The target is a DUF5666 domain-containing protein from Deinococcus: MRKRTLGALAALLSSLALAFQVPETQLSLRTSYGGAVLEGRVSASRNDALTGVWAGPGRARLMRCAPLCTVVTSVPVQGLLVLSGDSAYRVALAGQFQAGQKISVTLKFQNQGVVVAQAVVSRL

The starting design is a minibinder of 83 residues: SEFAEVFGAKKKDGPDGEEVVLTKEGMRRMTLEQLAAFVRRYPDVFRNEEFREEFIEGFAKESGRSEAEVRRVIEEALREVDQ

Here is the predicted structure of the unmutated complex.
């Protein structure tokens, strides 16, 4: 009995640790002139960097805005990254996006791999 | 779900659909048939040439397979979807 209880506790702790090692996302696209801006949250249990984003046919521009925007090759993810049209780091996509459309958004991280997530296009 | 178990990745349902994470460890453990299945699941992602080329480089590096072999598997999987 006691050995099984210790084994079950160890398994639960291992499962919890594994669950916190994977990036989690909550994403939407907000339409803008000539494209869309990626909005939402990206969290990771370990520091990482977002190095690529794709939705539709093109690659997104990763930008640092302070307040003028310049294109960057990566966006740091230090626990939680919040993306918006007003955030210091922004992700812009070119193309036509229709409100209510669901689209796959592919995220590449420096260290943790590739995430394919779903996003809904919201209205401006 | 069964997709995540096959690919050594985590799947979760979000408010707008599923999220799939293909980790570097998952890439090291995947068979070529599992890679083909992943491509057939997300063909629009892999039809993007820029993403496809970057993915081939990364997957080949992590899995220890040649870029030529990885490219062949991806391109064949895409052709099967287009039939």
């Amino acid at each position: 009995m006691r050995k099984r209880t210790l084994g079950a506790l160890a398994a639960l702790l291992s499962s919890l640790a594994l669950a916190f090692q994977v990036p989690e996302t909550q994403l939407s696209l907000r339409t803008s002139y000539g494209g869309a801006v990626l909005e939402g949250r990206v969290s990771a249990s370990r520091n990482d960097a977002l190095t690529g984003v794709w939705a539709g046919p093109g690659r997104a521009r990763l930008m640092r805005c302070a307040p003028l925007c310049t294109v960057v090759t990566s966006v740091p993810v230090q626990g939680l990254l919040v993306l918006s049209g007003d955030s210091a780091y922004r992700v812009a996509l070119a193309g036509q996006f229709q409100a209510g459309q669901k689209i796959s958004v592919t995220l590449k991280f420096q260290n943790q791999g590739v995430v394919v997530a779903q996003a809904v296009v919201s209205r401006l | 779900s069964e997709f995540a178990e096959v690919f050594g990745a985590k799947k979760k349902d979000g408010p707008d659909g599923e999220e799939v994470v293909l980790t570097k460890e998952g890439m090291r453990r995947m068979t070529l048939e599992q890679l083909a299945a992943f491509v057939r699941r997300y063909p629009d992602v892999f039809r993007n040439e820029e993403f496809r080329e970057e993915f081939i480089e990364g997957f080949a590096k992590e899995s220890g397979r040649s870029e030529a072999e990885v490219r062949r598997v991806i391109e064949e999987a895409l052709r099967e979807v287009d039939q």

The site consists of several target strands and their neighbouring loops. Binder strand 3 pairs with the target through backbone hydrogen bonds to V114 and V116. Binder helix 4 lies against a patch formed by target W54, T106 and V114, beside the positively charged R59 and K108. All structures and binding outcomes here are computational predictions, and none comes from an assay. Each mutant is made from the best design so far, the baseline, and compared with it.

We begin with E18Q, which removes a negative charge from binder strand 3. E18 only grazes target V116, A117 and Q118. The mutant's predicted interface is far worse than that of the baseline. Q18 grazes the same three residues, so the contacts do not explain the loss. Since the two side chains are nearly the same shape, the charge may matter.

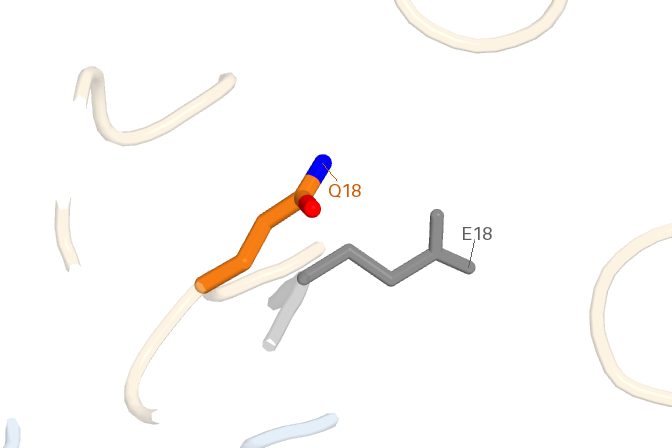
E18Q is shown with the old side chain in gray and the new in orange; target residues, blue in close-ups, are too distant to be drawn here. Only one of the repeated predictions is pictured each time, with dashes for its possible hydrogen bonds; the text follows the consensus of the predictions, so the two can differ.

F55Y adds a hydroxyl to a ring in binder helix 4 that lightly touches target V114. With this mutation, the binder is predicted to end up binding worse. Y55 has no stable target contact, the pose shifts, and binder E19, Y42 and V45 lose their packing against target T25, V116 and T106, respectively. The hydroxyl may be hard to accommodate without moving the binder.

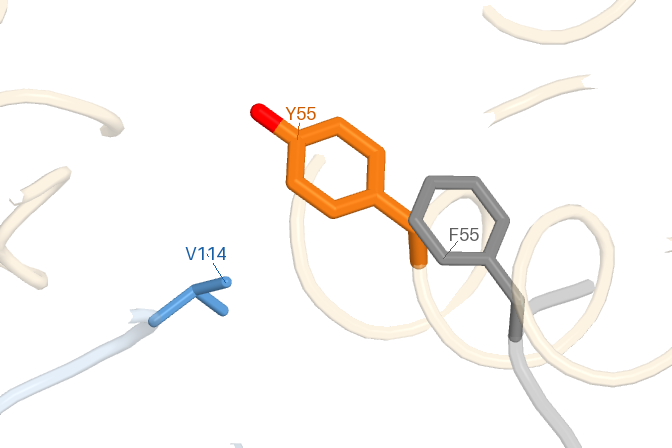
F55Y is shown with target V114.

K24Q neutralizes a lysine in binder helix 1 that hydrogen-bonds to the backbone of target Q110 and rests against N111. Incorporating it is expected to reduce affinity sharply. Q24 merely brushes target Q110, N111 and G113, and the pose shifts, with binder N48 now meeting target W54. The shorter, neutral side chain probably cannot anchor this target loop.

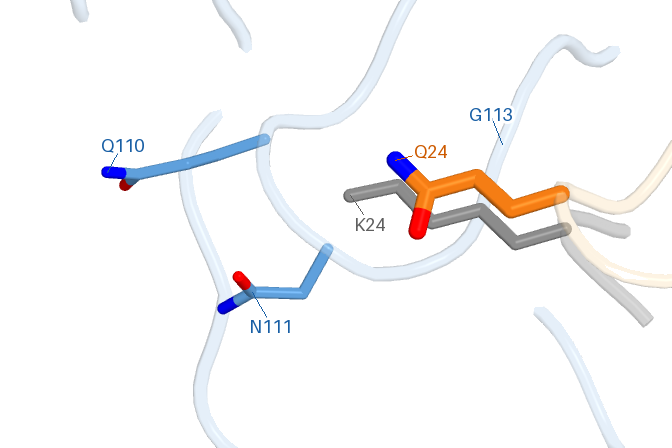
K24Q is shown with target Q110, N111 and G113.

E19V changes binder strand 3, where E19 lies against target E24, T25 and V115 and hydrogen-bonds to both the backbone and side chain of T25. The mutation tightens the binder's predicted grip, and V19 enters the baseline. The valine gives up those hydrogen bonds and packs against target T25 and A117. Its branched side chain suits a strand, and removing a negative charge beside target E24 may also help.

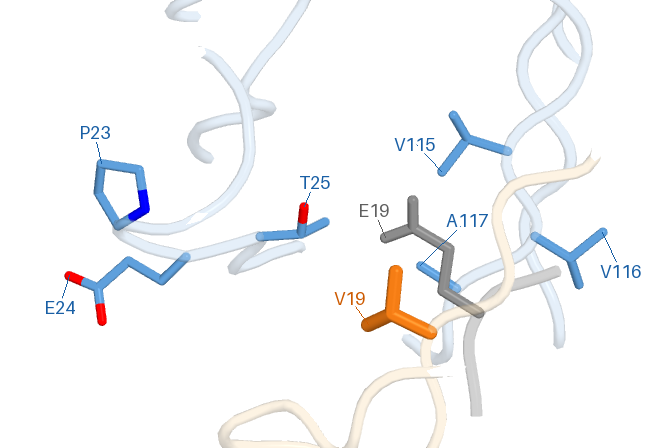
E19V is shown with target P23, E24, T25, V115, V116 and A117.

K12D reverses a charge in binder strand 2. K12 forms a salt bridge with target E24 in the starting design, but has no persistent target contact in the current baseline. The modelled interface is worse than the baseline's. D12 finds no lasting partner either, so direct contacts offer no explanation, though longer-range repulsion from target E24 is possible.

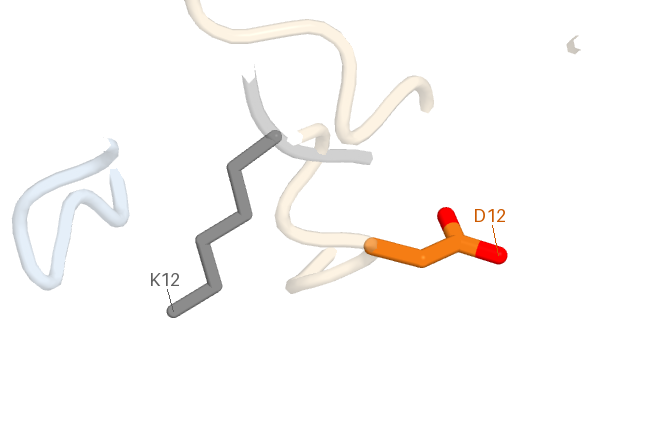
K12D is shown with the old binder laid onto the new pose and no target residue near enough to draw.

D16N replaces an acid with an amide in a binder loop that just reaches target L27 and Q118. The binder ends up with better predicted binding, and N16 is carried forward. N16 hydrogen-bonds to the backbone of target L27, uses its own backbone to bond with K102, and nestles against Q118 and V120. Binder K12 also regains its salt bridge with target E24. A likely reason is that asparagine can donate a hydrogen bond to a backbone carbonyl, which charged aspartate cannot.

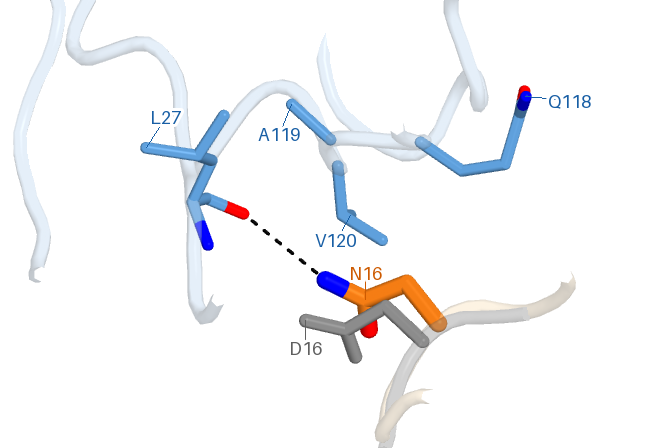
D16N is shown with target L27, Q118, A119 and V120.

V45H puts a polar ring into binder helix 3, where V45 sits against target T106 and V116. Incorporating it is predicted to reduce affinity greatly. H45 hydrogen-bonds to target S104 and T106 and packs along S104 to T106, but binder N48 and E50 lose contacts with the target loop at G56 and G58. The larger residue probably disturbs that neighbouring patch, so new hydrogen bonds need not mean a net gain.

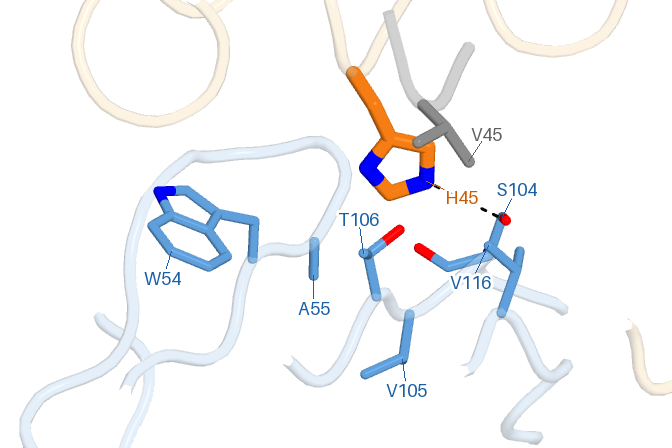
V45H is shown with target W54, A55, S104, V105, T106 and V116.

K24R keeps the positive charge of the binder lysine that bonds to the backbone of target Q110. The computed grip stays about as it was, and the baseline retains K24. R24 trades the hydrogen bond for packing against target N111. Taken with K24Q, this suggests that a long, positive side chain matters more than that particular bond.

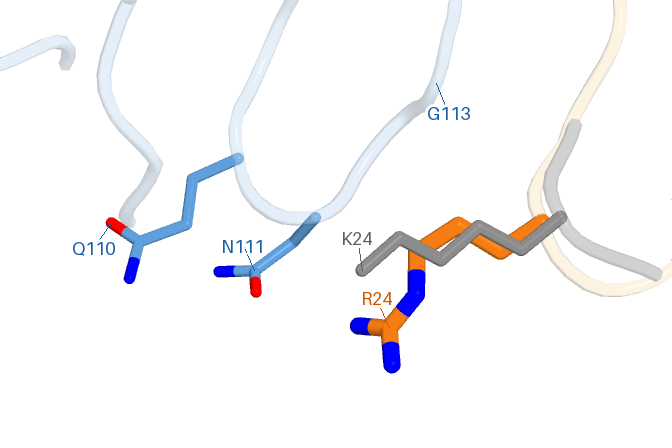
K24R is shown with target Q110, N111 and G113.

E18M places a hydrophobic side chain where binder E18 skims target V116, A117 and Q118. The predicted interface is much worse than the baseline's. M18 still skims V116 and A117, while binder N48 gains a backbone partner in target P57 and binder E50 leaves target G58. These small changes do not readily account for so large a loss.

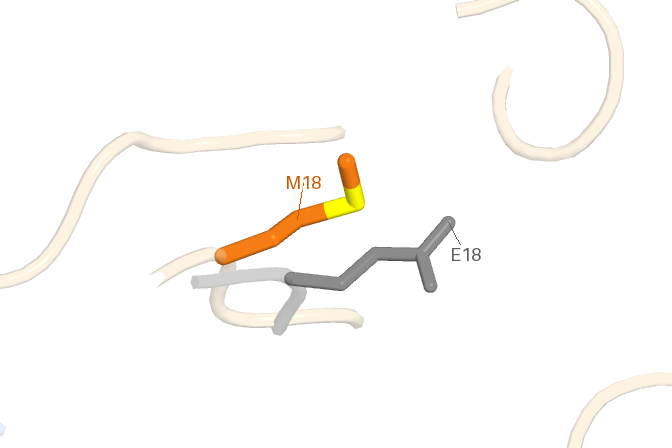
E18M is shown with no target residue close enough to draw.

N16E puts a longer, acidic residue in the binder loop, where N16 bonds to target L27 and K102 and lies against Q118 and V120. Here the binder is expected to end up binding worse. E16 keeps only the packing against Q118, and binder P15 loses contact with target Q26. Like aspartate, glutamate lacks the side-chain donor that this position appears to favor.

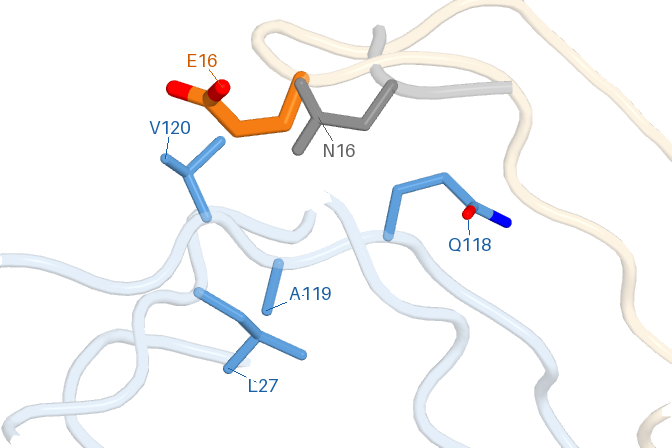
N16E is shown with target L27, Q118, A119 and V120.

F51V shrinks the residue in binder helix 4 that spans target W54, T106 and V114. Incorporating it cuts predicted affinity steeply. V51 reaches only W54. Binder N48 and E50 also lose their contacts with target G58, and binder K12 loses its salt bridge. Valine is probably too small to cover the patch.

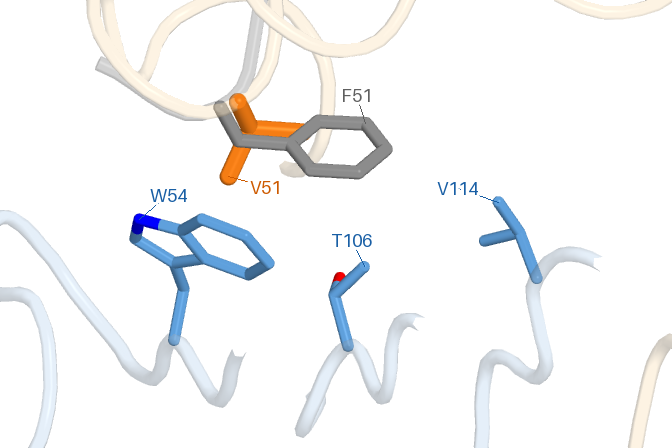
F51V is shown with target W54, T106 and V114.

F51S replaces the same ring, seated on target W54, T106 and V114, with a small polar group. The binder's modelled grip is greatly loosened. S51 touches only W54, and although binder E50 gains a salt bridge with target R59, contacts with target G56 and G58 disappear. Lost hydrophobic coverage is again the likely cause.

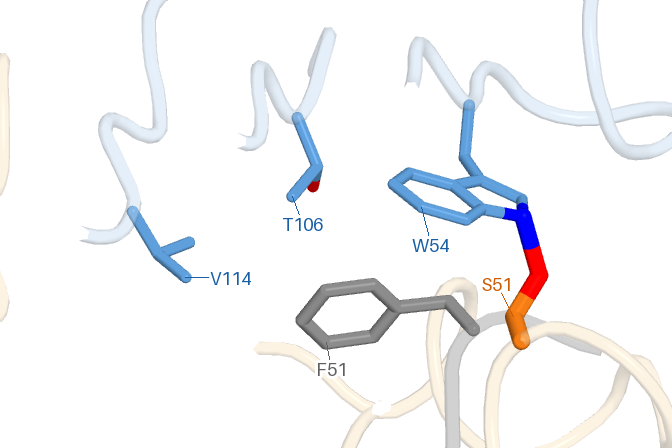
F51S is shown with target W54, T106 and V114.

L22K introduces a charge into binder strand 3, where L22 pairs backbone to backbone with target V114. The computed interface is far worse than that of the baseline. No reliable bound arrangement emerges, so there are no new contacts to interpret. Lysine can make the same backbone bond, which suggests that the leucine side chain matters, perhaps by supporting the binder's fold.

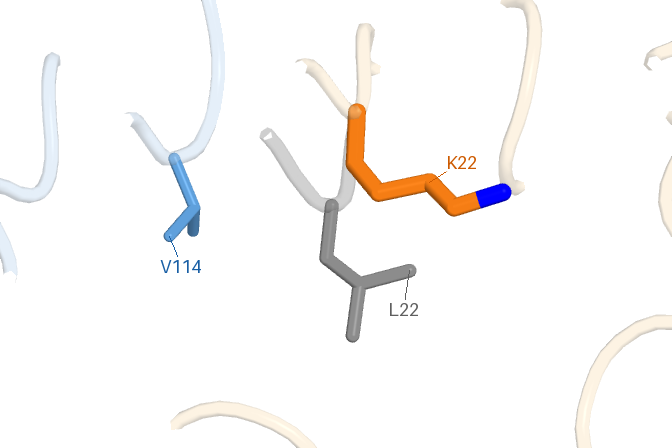
L22K is shown with target V114.

F51L keeps a sizeable hydrophobic residue where binder F51 meets target W54, T106 and V114. The binder ends up with far worse predicted binding. L51 reaches W54 and T106 but misses V114. Binder N48 and E50 lose contacts at target G58 and R59, though a few others form elsewhere. All three replacements point to a need for the reach and flat face of the aromatic ring.

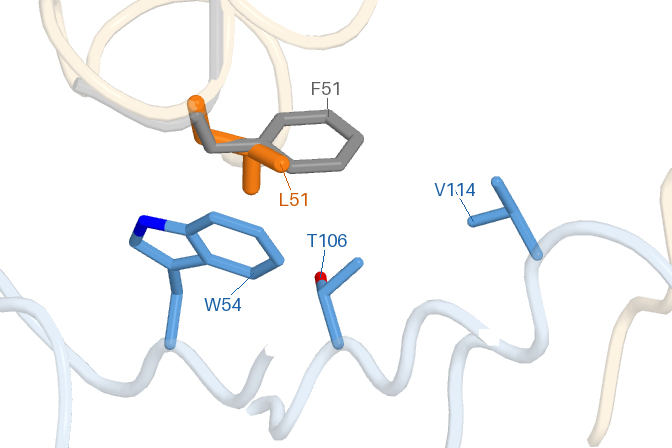
F51L is shown with target W54, T106 and V114.

V20F enlarges a residue in binder strand 3 that both packs against target V116 and pairs with its backbone. Incorporating it is expected to leave affinity about the same, and V20 stays. F20 keeps the backbone bond but loses the packing, and binder V21 and V45 lose contact with target P23 and V116, respectively. The backbone bond seems to be the more important feature here.

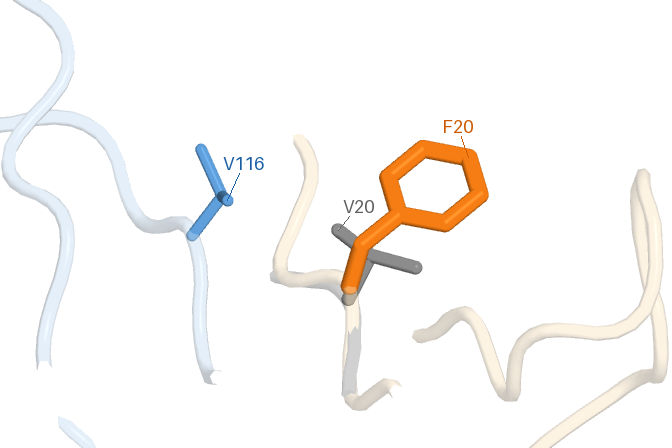
V20F is shown with target V116.

V20P puts proline at that same binder position, where valine packs and pairs with target V116. The predicted grip is loosened severely, and the binder cannot be placed on the target with confidence. Proline has no backbone NH and fits poorly within a strand, so it probably breaks the pairing that phenylalanine preserves.

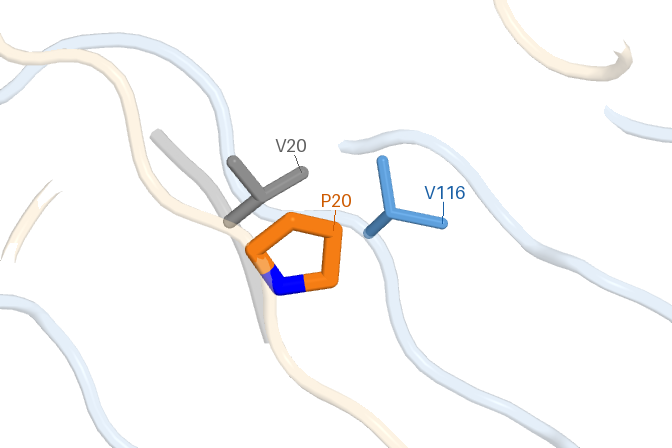
V20P is shown with target V116.

E50D shortens an acid in binder helix 4. In the baseline, E50 lies against target G58 and hydrogen-bonds to the backbone of R59. The predicted interface is better than the baseline's, and D50 is kept. It hydrogen-bonds to target W54 and both packs against and forms a salt bridge with R59. The shorter side chain seems to position its carboxylate well between them, outweighing the lost contacts of binder K12 with target E24 and binder V19 with target A117.

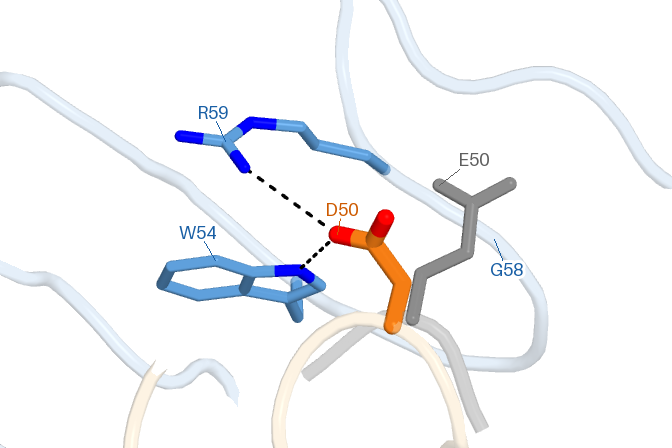
E50D is shown with target W54, G58 and R59.

E18H puts an imidazole ring where binder E18 has only glancing contact with target V116, A117 and Q118. The binder is predicted to end up binding far worse. H18 grazes V116 and Q118, and binder N16 loses its backbone bond to target K102. That may contribute, but the feature shared with the other replacements here is loss of the negative charge.

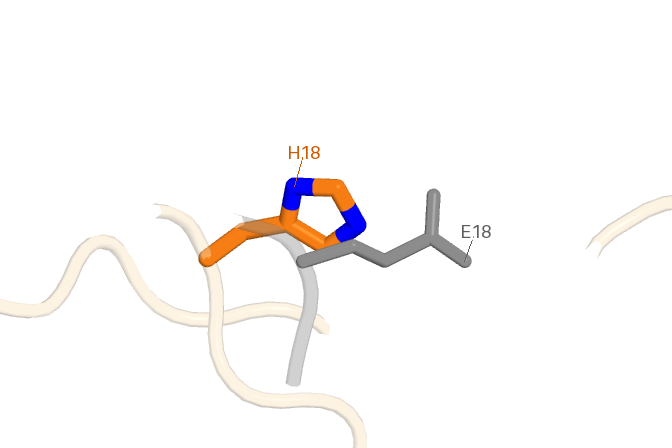
E18H is shown with no target residue close enough to draw.

E18M is now made on the baseline containing D50, where binder E18 still just brushes target V116, A117 and Q118. Incorporating it reduces predicted affinity, plainly though less severely than on the earlier baseline. M18 brushes the same residues, so the contacts again leave the result unexplained. The glutamate may act through longer-range electrostatics or by stabilizing the binder itself.

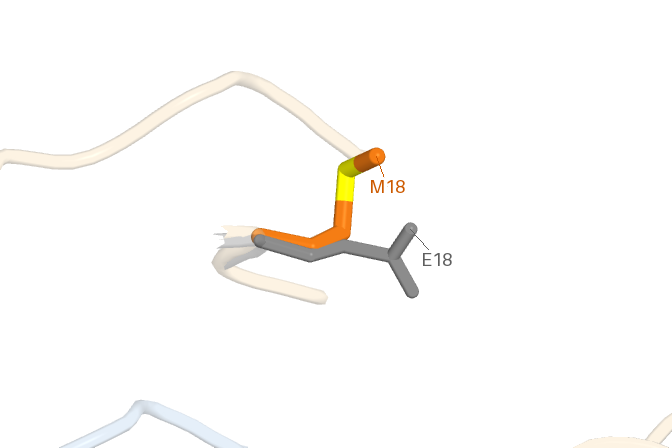
E18M is shown on the D50 baseline, with no target residue close enough to draw.

The best design carries E19V, D16N and E50D: SEFAEVFGAKKKDGPNGEVVVLTKEGMRRMTLEQLAAFVRRYPDVFRNEDFREEFIEGFAKESGRSEAEVRRVIEEALREVDQ

Its predicted binding is far better than that of the starting design, and its interface is modelled with confidence.

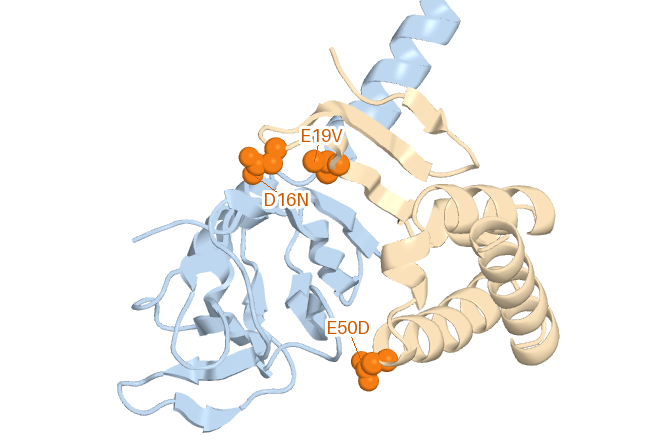
The final complex is shown with the target in pale blue, the binder in pale orange and the side chains changed by D16N, E19V and E50D as orange spheres.

Against this target, the predictions favor an intact binder strand whose positions 20 and 22 pair with the backbone of target V116 and V114. Position 20 accepts valine or phenylalanine but not proline, position 22 prefers leucine to lysine, and position 19 prefers valine to glutamate. In the adjoining loop, asparagine at 16 bonds to the backbone of target L27 and does better than either acid.

On helix 4, the predictions favor an aromatic F51 covering target W54, T106 and V114, with acids beside it: a short D50 for target W54 and R59, and binder E54, never varied here, for target R59 and K108. A long, positive side chain at binder position 24 suits the target loop at Q110 and N111. The binder changes to avoid are shrinking F51, putting histidine at 45, adding a hydroxyl to F55, reversing the charge of K12 and removing the charge of E18, a residue the predictions consistently favor even though it hardly meets the target.